Target, a bacterial nicotinamidase: MRVQITSYDTLIVVDMQKDFMPGGALAVKEADTIIGRVNAYIKLFTKTSQPIFFTRDWHPHNHISFQDQGGAWPPHCVQGTQGAAFADGLYIPQDNRFIISKGTSQDFDAYSGFQGTLLLDLLQERGIKRVFICGVATDFCVKHTALGALHYGFTTFVLEDATKAVFDQEAALKELLKSGAIATDFNSISKYKL
Starting binder, a 90-residue minibinder: MRRDDDDDDDDDEEDERNFRAIRRESRELFAAAIRDGFDLEEMTELAESRLDYALRNYPFLDGNEERITRVENYIFGLAWVAALAVEARR

Computed backbone of the complex, before any changes:
């Protein structure tokens, strides 16, 4: 499908943090391989003057999702640690970008970038109608953020060439398509803009 | 009257009992899978099977998408962590 970026569009870059990269506390296999393509999308949305939202897990050290508290996870993306930092080589623009921290309180967990954050408010204030979602993991935070966007009535694109799943990329994309998301890729967008 | 007026408290406690049972059973299952050296594909299949079992055997999940999502995320979270644990032993 051919897509041209409009003034109603934004890019959401989900959880591209060191702890989710190879070698991190909660690694997604080969997640580092999408950084180049994610950067291409960031540059495309920067060139078209569209806002870019970066979500991140940003947990206290005793977060409810951690194993010590009965959750499934090892400590990860702990506030102020290197693991919570964005991945090396990720391009973060100097302006027209927003950092959305989720899971910041001990007793509240969030998979979706919308849960307990200002993301919805910021999108609505800027008149956004369509969101383009990339990042990690396709079958966790990317999925839940995309489902959240659909729930709030946004046209929701999943950038299939800029996501990585933990378990099954194709199955996760099929689930999102069934829910009303639209899969697209860089060539379908960048070529049309010419 | 009092016992009937606040079914939400009893429901919440029963729900948490059910969640705790699912979590405990799932942790035991994935602990065994780690000992047996399951790879990511095997952990995925185990997680899918475990979720299916939970959906069939825990009626409090019936038709409740929020509860199902909570269970699914926990089970697949354990599978993710288990796969990493097996990989780290190599």
């Amino acid at each position: 499908m051919r897509v041209q970026i409009t003034s109603y569009d934004t890019l959401i870059v989900v959880d591209m943090q060191k702890d989710f990269m190879p070698g991190g506390a909660l690694a997604v296999k080969e997640a580092d391989t999408i950084i180049g393509r994610v950067n291409a999308y960031i540059k495309l949305f920067t060139k078209t003057s569209q806002p870019i939202f970066f979500t991140r897990d940003w947990h206290p050290h005793n977060h409810i999702s951690f194993q010590d508290q009965g959750g499934a996870w090892p400590p990860h993306c702990v506030q102020g640690t290197q693991g919570a930092a964005f991945a090396d080589g990720l391009y973060i623009p100097q302006d027209n970008r927003f950092i959305i921290s989720k899971g910041t309180s001990q007793d509240f967990d969030a998979y979706s970038g919308f849960q307990g954050t200002l993301l919805l408010d910021l999108l609505q204030e800027r008149g956004i109608k369509r969101v383009f979602i990339c990042g990690v993991a396709t079958d966790f935070c990317v999925k839940h953020t995309a489902l959240g966007a659909l729930h709030y009535g946004f046209t929701t694109f999943v950038l299939e060439d800029a996501t990585k799943a933990v378990f099954d990329q194709e199955a996760a994309l099929k689930e999102l398509l069934k829910s009303g998301a639209i899969a697209t890729d860089f060539n379908s967008i960048s070529k049309y803009k010419l | 009257m009092r016992r009937d007026d606040d079914d939400d408290d009893d429901d919440d406690e029963e729900d948490e009992r059910n969640f705790r049972a699912i979590r405990r059973e799932s942790r035991e299952l994935f602990a065994a899978a780690i000992r047996d050296g399951f790879d990511l594909e095997e952990m995925t299949e185990l997680a899918e099977s475990r979720l299916d079992y939970a959906l069939r055997n825990y009626p409090f999940l019936d038709g409740n998408e929020e509860r199902i999502t909570r269970v699914e995320n926990y089970i697949f979270g354990l599978a993710w962590v288990a796969a990493l644990a097996v990989e780290a032993r190599r």

Nicotinamidase converts nicotinamide into nicotinic acid. The binder sits on a largely nonpolar patch made mostly of target loops: Ala25 to Val28, Gln67, Gly70 to Pro74, Tyr111, Phe140 and Val166 to Asp168. Target helices add Phe20, Lys143, His144 and Ala171.

The third helix of the binder supplies most of the starting contacts. Its Trp80 lies among target residues Phe20, Leu26, Ala27, Val28, Trp73, Phe140, Val166 and Phe167, and also hydrogen-bonds to the backbone of Ala27. Around it, binder Asn73, Tyr74, Phe76, Leu78, Ala79, Val81 and Leu84 touch the target too. From the second helix, Leu40 and Thr44 reach target Phe167.

Every structure and binding outcome here is computed by a model; none is a laboratory measurement. Each round tests one or two mutations on the parent sequence, meaning the best design so far. Before reading each outcome, try to guess it.

Round 1: positions 72 and 78

The mutations are glutamate 72 to aspartate and leucine 78 to phenylalanine, both on the third helix. Glu72 sits at the edge of target Lys143, with only marginal contact, while Leu78 rests against target Ala72.

Checked together in silico, they look like a binder downgrade, so the parent sequence stays. Asp72 and Phe78 keep the old contacts, and binder Arg23 gains a hydrogen bond to the backbone of target Gly70. However, binder Tyr74 loses target Gly71 and Ala72, and Val81 loses Pro74. The bulkier phenylalanine may disturb these neighbors, though the pair cannot be separated.

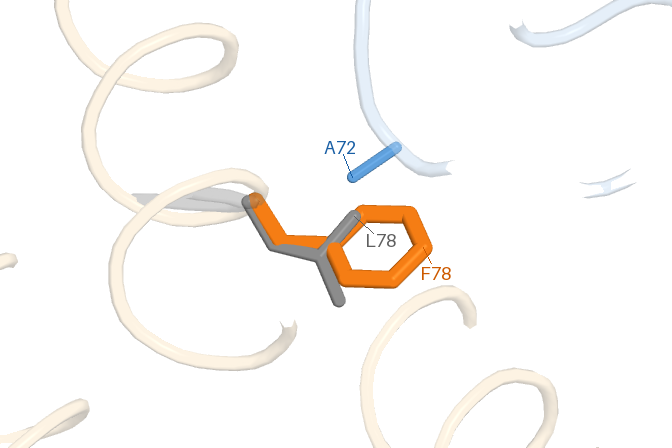
Leucine 78 to phenylalanine, with the old side chain in gray, the new one in orange and target Ala72 in blue. These views use one predicted model apiece and draw its polar contacts as dashes; some don't hold up in repeat predictions, and the text doesn't count them.

Round 2: positions 72 and 79

Here glutamate 72 changes to leucine and alanine 79 to valine. Glu72 is still at the margin of target Lys143, and the small Ala79 lies against target Phe167.

There is reason to expect that this pair makes binding to the target weaker, and the parent sequence is kept. Leu72 has no steady target contact. Val79 still meets Phe167, but binder Leu40, Thr44 and Trp80 all lose their contact with that same ring. Valine's extra bulk may push them away; losing a negative charge near Lys143 could also matter.

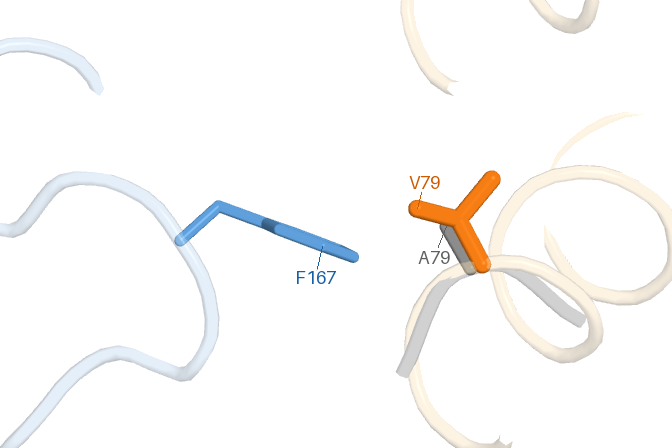
Alanine 79 to valine, beside target Phe167.

Round 3: positions 73 and 80

Asparagine 73 becomes aspartate and tryptophan 80 becomes histidine. Asn73 touches target Tyr111 and hydrogen-bonds to His144. Trp80 has the broad set of contacts described at the start.

With this pair, the binder is predicted to hold the target far less firmly, and neither mutation is carried forward. Asp73 keeps its hydrogen bond to His144. His80 keeps the bond to the backbone of Ala27, but touches only Leu26, Val166 and Phe167 of its former neighbors. A smaller, more polar ring probably fills this nonpolar site poorly, although aspartate's added charge may contribute.

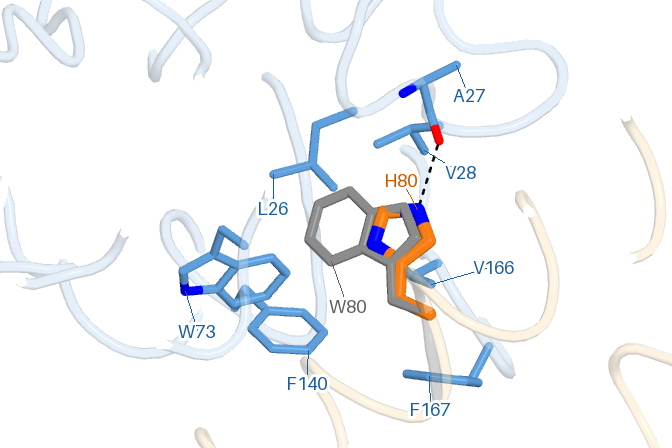
Tryptophan 80 to histidine, with target Leu26, Ala27, Val28, Trp73, Phe140, Val166 and Phe167.

Round 4: positions 13 and 81

Glutamate 13 changes to arginine on the first helix, and valine 81 to threonine on the third. Glu13 has no steady target contact. Val81 lies against target Trp73 and Pro74.

Checked in silico, the pair looks like a binder upgrade, and both mutations enter the parent sequence. Arg13 still has no steady target contact. Thr81 keeps Pro74, gives up Trp73 and gains a side-chain hydrogen bond to the backbone of target Ala72. That polar contact is one plausible source of the gain, but the round does not show which mutation is responsible.

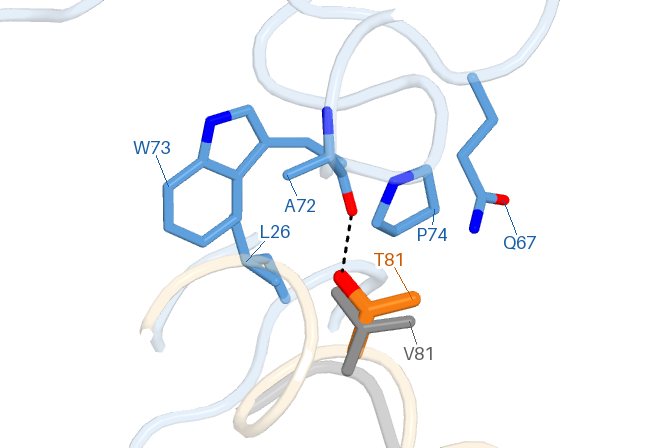
Valine 81 to threonine, near target Leu26, Gln67, Ala72, Trp73 and Pro74.

Round 5: positions 80 and 84

Tryptophan 80 becomes isoleucine and leucine 84 becomes tyrosine. In the new parent, Trp80 retains nearly all its contacts, including the hydrogen bond to the backbone of Ala27. Leu84 touches target Leu26.

There is reason to expect that this pair makes binding to the target much weaker, so the parent sequence is unchanged. Ile80 still meets Trp73, Phe140, Val166 and Phe167, but loses Phe20, Leu26 and Val28. Tyr84 now makes a hydrogen bond to the backbone of Ala27, yet no longer rests on Leu26. Isoleucine is smaller than tryptophan and its side chain cannot hydrogen-bond, which may explain part of the loss.

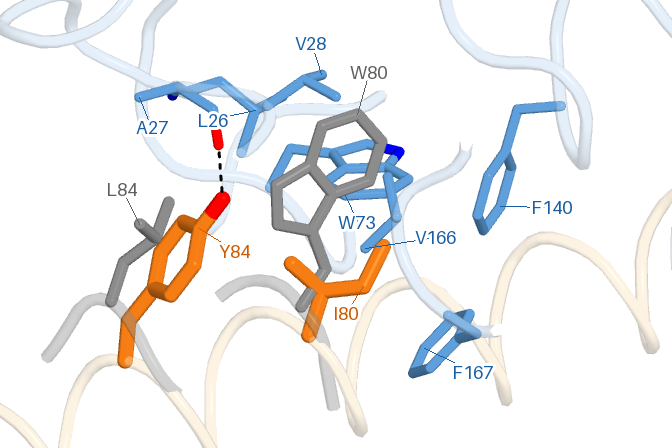
Tryptophan 80 to isoleucine and leucine 84 to tyrosine, with target Leu26, Ala27, Val28, Trp73, Phe140, Val166 and Phe167.

Round 6: position 10

Aspartate 10 changes to glutamate, on the first helix. Asp10 has no steady contact with the target.

With this mutation, the binder is predicted to hold the target about as firmly as before, and the parent sequence stays. Glu10 makes no steady contact either. The charge is the same and the site is away from the interface, so a small effect is unsurprising.

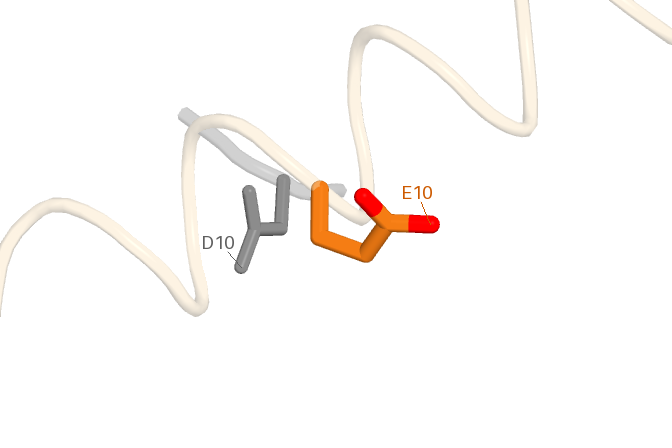
Aspartate 10 to glutamate, with no target residue close enough to be drawn.

Round 7: position 84

Leucine 84 changes to valine, alone this time. The leucine lies against target Leu26.

Checked in silico, this looks like a wash, and leucine remains in the parent. Val84 still touches Leu26, while binder Trp80 picks up a hydrogen bond to that residue's backbone. Both side chains are nonpolar, so either can probably serve here.

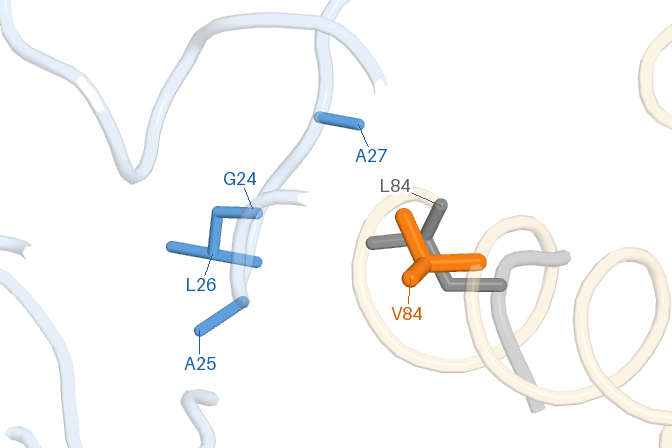
Leucine 84 to valine, near target Gly24, Ala25, Leu26 and Ala27.

Round 8: position 77

Glycine 77 changes to methionine, on the third helix. With no side chain, the glycine only grazes target Ala72, Trp73 and Phe140.

There is reason to expect that this mutation makes binding to the target much weaker; glycine stays. Met77 actually makes fuller contact with Ala72 and Trp73. In exchange, binder Phe76 loses Phe140, and Thr81 loses its hydrogen bond to the backbone of Ala72, touching Trp73 instead. A long side chain probably needs more room than this spot offers.

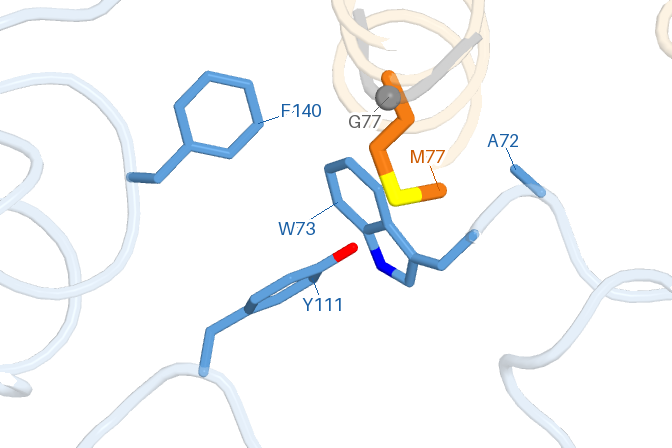
Glycine 77 to methionine, with target Ala72, Trp73, Tyr111 and Phe140.

Round 9: positions 76 and 84

Phenylalanine 76 becomes histidine and leucine 84 becomes phenylalanine. Phe76 lies against target Phe140 and Phe167; Leu84 again touches Leu26.

With this pair, the binder is predicted to hold the target far less firmly, and the parent sequence is kept. His76 touches the same two rings, but Phe84 moves from Leu26 to Ala25, and binder Trp80 loses Phe167. Histidine's greater polarity may suit the nonpolar surroundings less well, though the larger ring at 84 could be equally to blame.

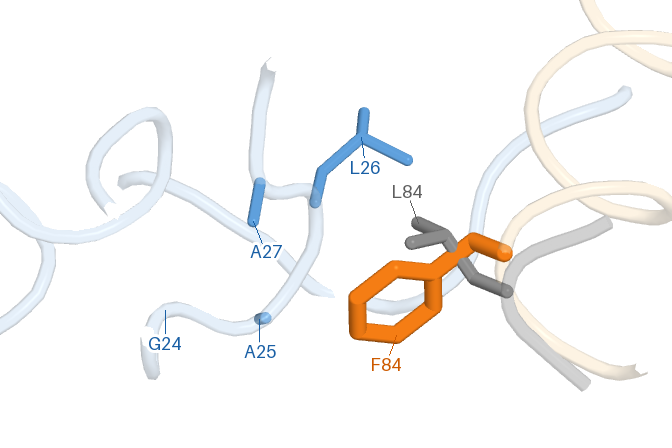
Leucine 84 to phenylalanine, near target Gly24, Ala25, Leu26 and Ala27.

Round 10: position 81

Threonine 81 changes to serine. The threonine hydrogen-bonds to the backbone of target Ala72 and touches Pro74.

Checked in silico, this looks like a wash, so threonine stays. Ser81 keeps the hydrogen bond but loses Pro74. Serine has the same hydroxyl group without the methyl, and that methyl seems to add little here.

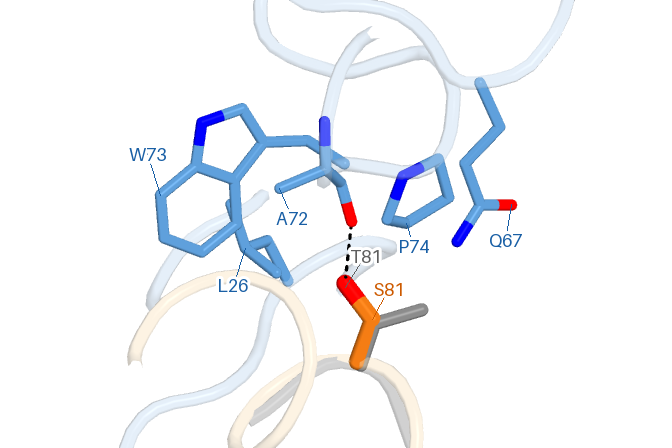
Threonine 81 to serine, near target Leu26, Gln67, Ala72, Trp73 and Pro74.

Round 11: positions 81 and 84

Threonine 81 becomes alanine and leucine 84 becomes valine. Thr81 has the hydrogen bond and the Pro74 contact just described, and Leu84 touches target Leu26.

There is reason to expect that this pair makes binding to the target neither stronger nor weaker, and the parent sequence is unchanged. Ala81 has no hydroxyl, so the hydrogen bond disappears and only marginal contacts remain. Val84 keeps Leu26, and binder Trp80 again gains a hydrogen bond to its backbone. The bond from Thr81 therefore may not be worth much, unless something else in the pair makes up for it.

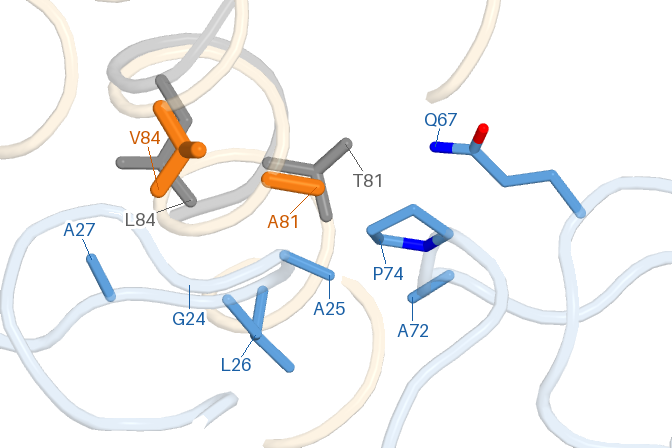
Threonine 81 to alanine and leucine 84 to valine, with target Gly24, Ala25, Leu26, Ala27, Gln67, Ala72 and Pro74.

Round 12: position 40

Leucine 40 changes to valine, on the second helix. The leucine touches target Phe167.

With this mutation, the binder is predicted to hold the target about as firmly, and leucine stays. Val40 keeps the contact, and binder Glu72 now forms a salt bridge with target Lys143. That new bridge brings no visible benefit in the prediction; the swap itself simply trades one nonpolar side chain for another.

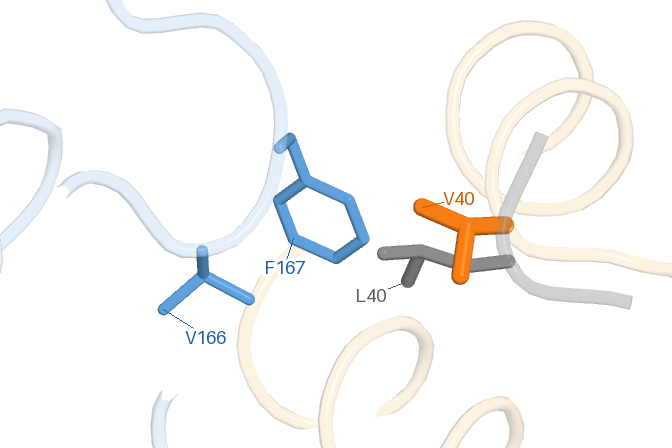
Leucine 40 to valine, beside target Val166 and Phe167.

Round 13: position 79

Alanine 79 changes to valine, now without a partner. The alanine lies against target Phe167.

Checked in silico, this looks like a binder downgrade, and alanine stays. Val79 keeps Phe167 and binder Leu84 gains Ala27, but Thr44 loses its contact with Phe167. As in round 2, the likely problem is valine's added size, this time with no second mutation to confuse matters.

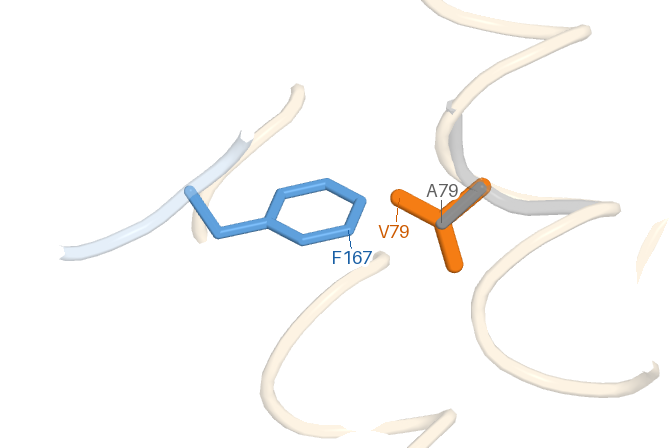
Alanine 79 to valine in the current parent sequence, beside target Phe167.

Round 14: positions 73 and 76

Asparagine 73 becomes serine and phenylalanine 76 becomes tryptophan. Asn73 touches target Tyr111 and hydrogen-bonds to His144, while Phe76 meets Phe140 and Phe167.

There is reason to expect that this pair makes binding to the target weaker, so the parent sequence remains. Ser73 keeps Tyr111 but loses the hydrogen bond to His144. Trp76 holds both phenylalanines, yet binder Thr44 loses Phe167. The shorter serine and the larger tryptophan are both plausible causes.

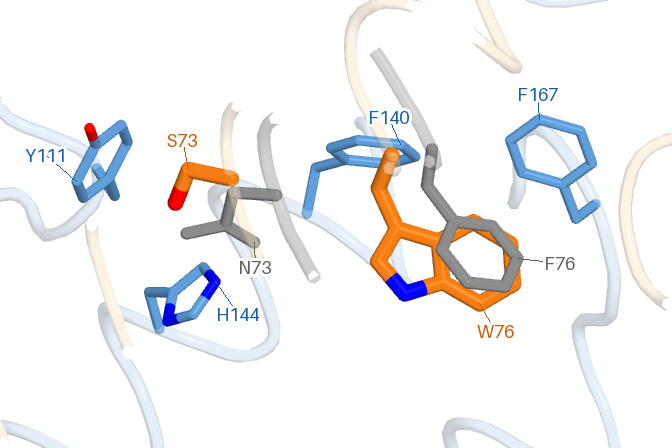
Asparagine 73 to serine and phenylalanine 76 to tryptophan, with target Tyr111, Phe140, His144 and Phe167.

Round 15: position 44

Threonine 44 changes to valine, on the second helix. The threonine touches target Phe167.

With this mutation, the binder is predicted to hold the target about as firmly, and threonine stays. Val44 makes the same contact. The two side chains are similar in size, and losing the hydroxyl appears to matter little.

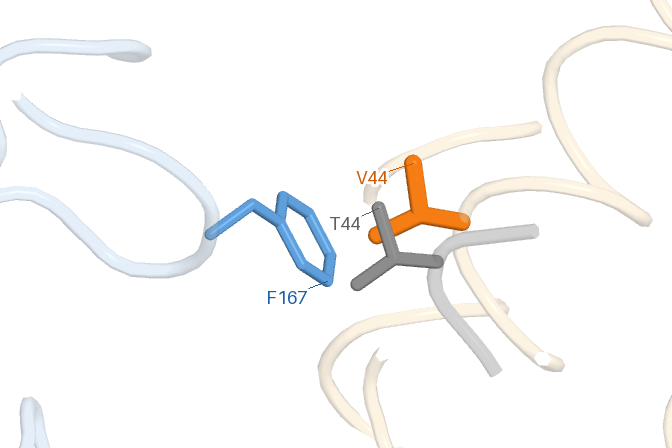
Threonine 44 to valine, beside target Phe167.

Round 16: position 44

The same threonine 44 now changes to tyrosine. Its starting contact is again target Phe167.

Checked in silico, this looks like a binder upgrade, and tyrosine 44 joins the parent sequence. Tyr44 keeps Phe167 and adds Asp168, although binder Trp80 gives up Trp73. A larger aromatic side chain probably covers more of the target here, and no other mutation shares the credit.

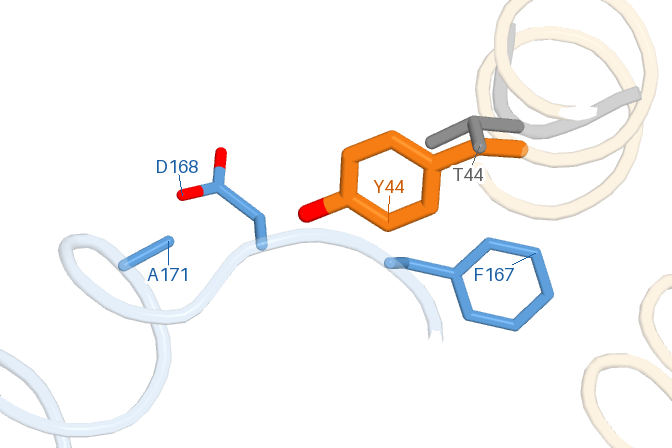
Threonine 44 to tyrosine, with target Phe167, Asp168 and Ala171.

Round 17: position 23

Arginine 23 changes to lysine, on the first helix. The arginine makes only slight contact with target Gly70.

There is reason to expect that this mutation makes binding to the target neither stronger nor weaker, and arginine stays. Lys23 makes the same slight contact. The positive charge is preserved at a position that contributes little to begin with.

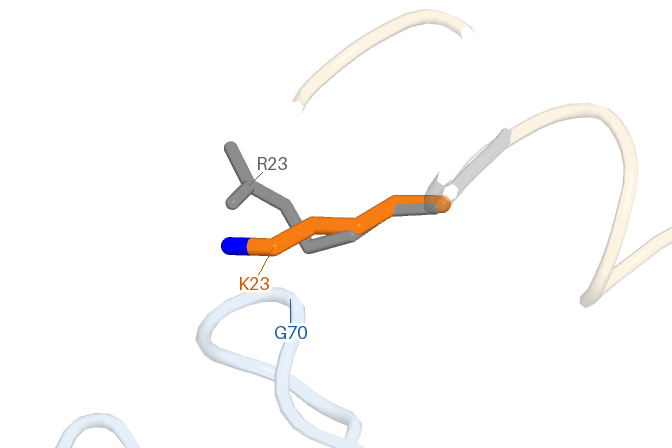
Arginine 23 to lysine, near target Gly70.

Round 18: positions 56 and 80

Arginine 56 becomes glutamate on the second helix, and tryptophan 80 becomes phenylalanine. Arg56 has no steady target contact. Trp80 touches target Phe20, Leu26, Val28, Phe140, Val166 and Phe167, and hydrogen-bonds to the backbone of Ala27.

With this pair, the binder is predicted to hold the target far less firmly, and the parent sequence stands. Glu56 makes no steady contact. Phe80 keeps Leu26, Val166 and Phe167 and regains Trp73, but loses Phe20, Val28, Phe140 and the hydrogen bond. Phenylalanine is aromatic but smaller, and its side chain cannot form that bond. The charge reversal at 56 remains a less likely contributor.

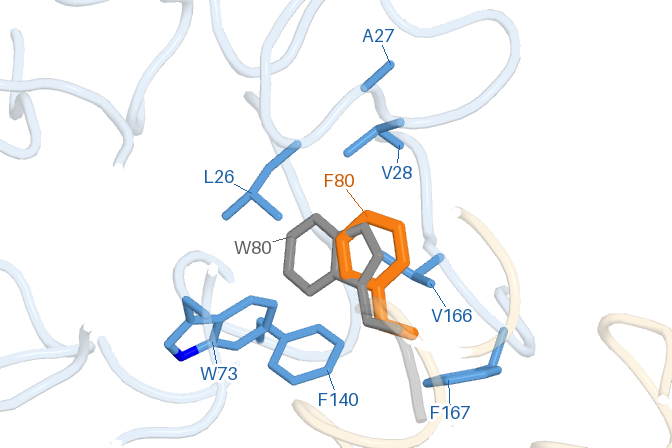
Tryptophan 80 to phenylalanine, with target Leu26, Ala27, Val28, Trp73, Phe140, Val166 and Phe167.

What this target wants from a binder

The best design overall is the parent sequence set in round 16. It differs from the start by glutamate 13 to arginine, threonine 44 to tyrosine and valine 81 to threonine, and it is predicted to bind better than the starting design.

Best design: MRRDDDDDDDDDREDERNFRAIRRESRELFAAAIRDGFDLEEMYELAESRLDYALRNYPFLDGNEERITRVENYIFGLAWTAALAVEARR

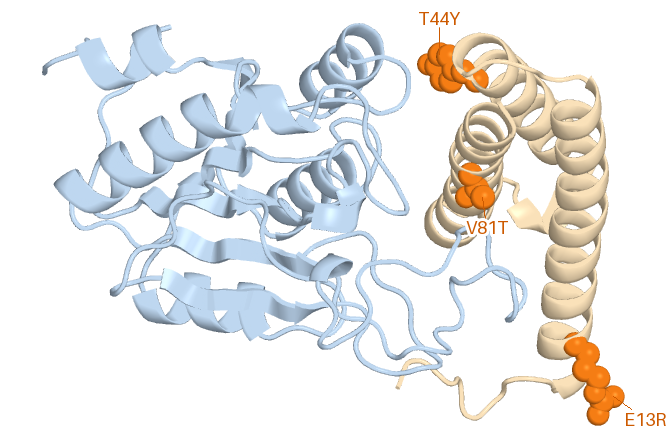
The whole final complex, with the target in pale blue, the binder in pale orange and the side chains that differ from the start, at positions 13, 44 and 81, as orange spheres.

The predictions favor a third helix with a large aromatic anchor at its center. Tryptophan 80 spans the nonpolar pocket and bonds to the backbone of target Ala27. Histidine, isoleucine and phenylalanine all appear in far weaker designs, each alongside another mutation, so the case for tryptophan is strong but not isolated.

Space around that anchor matters as much as contact. Glycine 77 and alanine 79 are best left small: methionine at 77 and valine at 79 are each predicted to weaken binding on their own, even though both touch the target.

At position 76, phenylalanine is the safest choice, and at 73, asparagine, which touches Tyr111 and bonds to His144. Their replacements were tested only in pairs, so the evidence is suggestive. Position 84 accepts leucine or valine; the larger aromatics appear only in much weaker pairs.

On the second helix, position 44 favors tyrosine against Phe167 and Asp168, while valine merely matches threonine. Position 40 needs only a modest nonpolar side chain. Position 81 is tolerant: threonine arrived with a gain shared with arginine 13, but serine matches it, as does alanine when paired with valine 84.

The wider lesson is to judge a mutation by what its neighbors lose as well as by what it touches. On this target, the predictions favor filling the central pocket with one broad aromatic, keeping the positions beside it small, and adding bulk at the rim, where position 44 has room for it.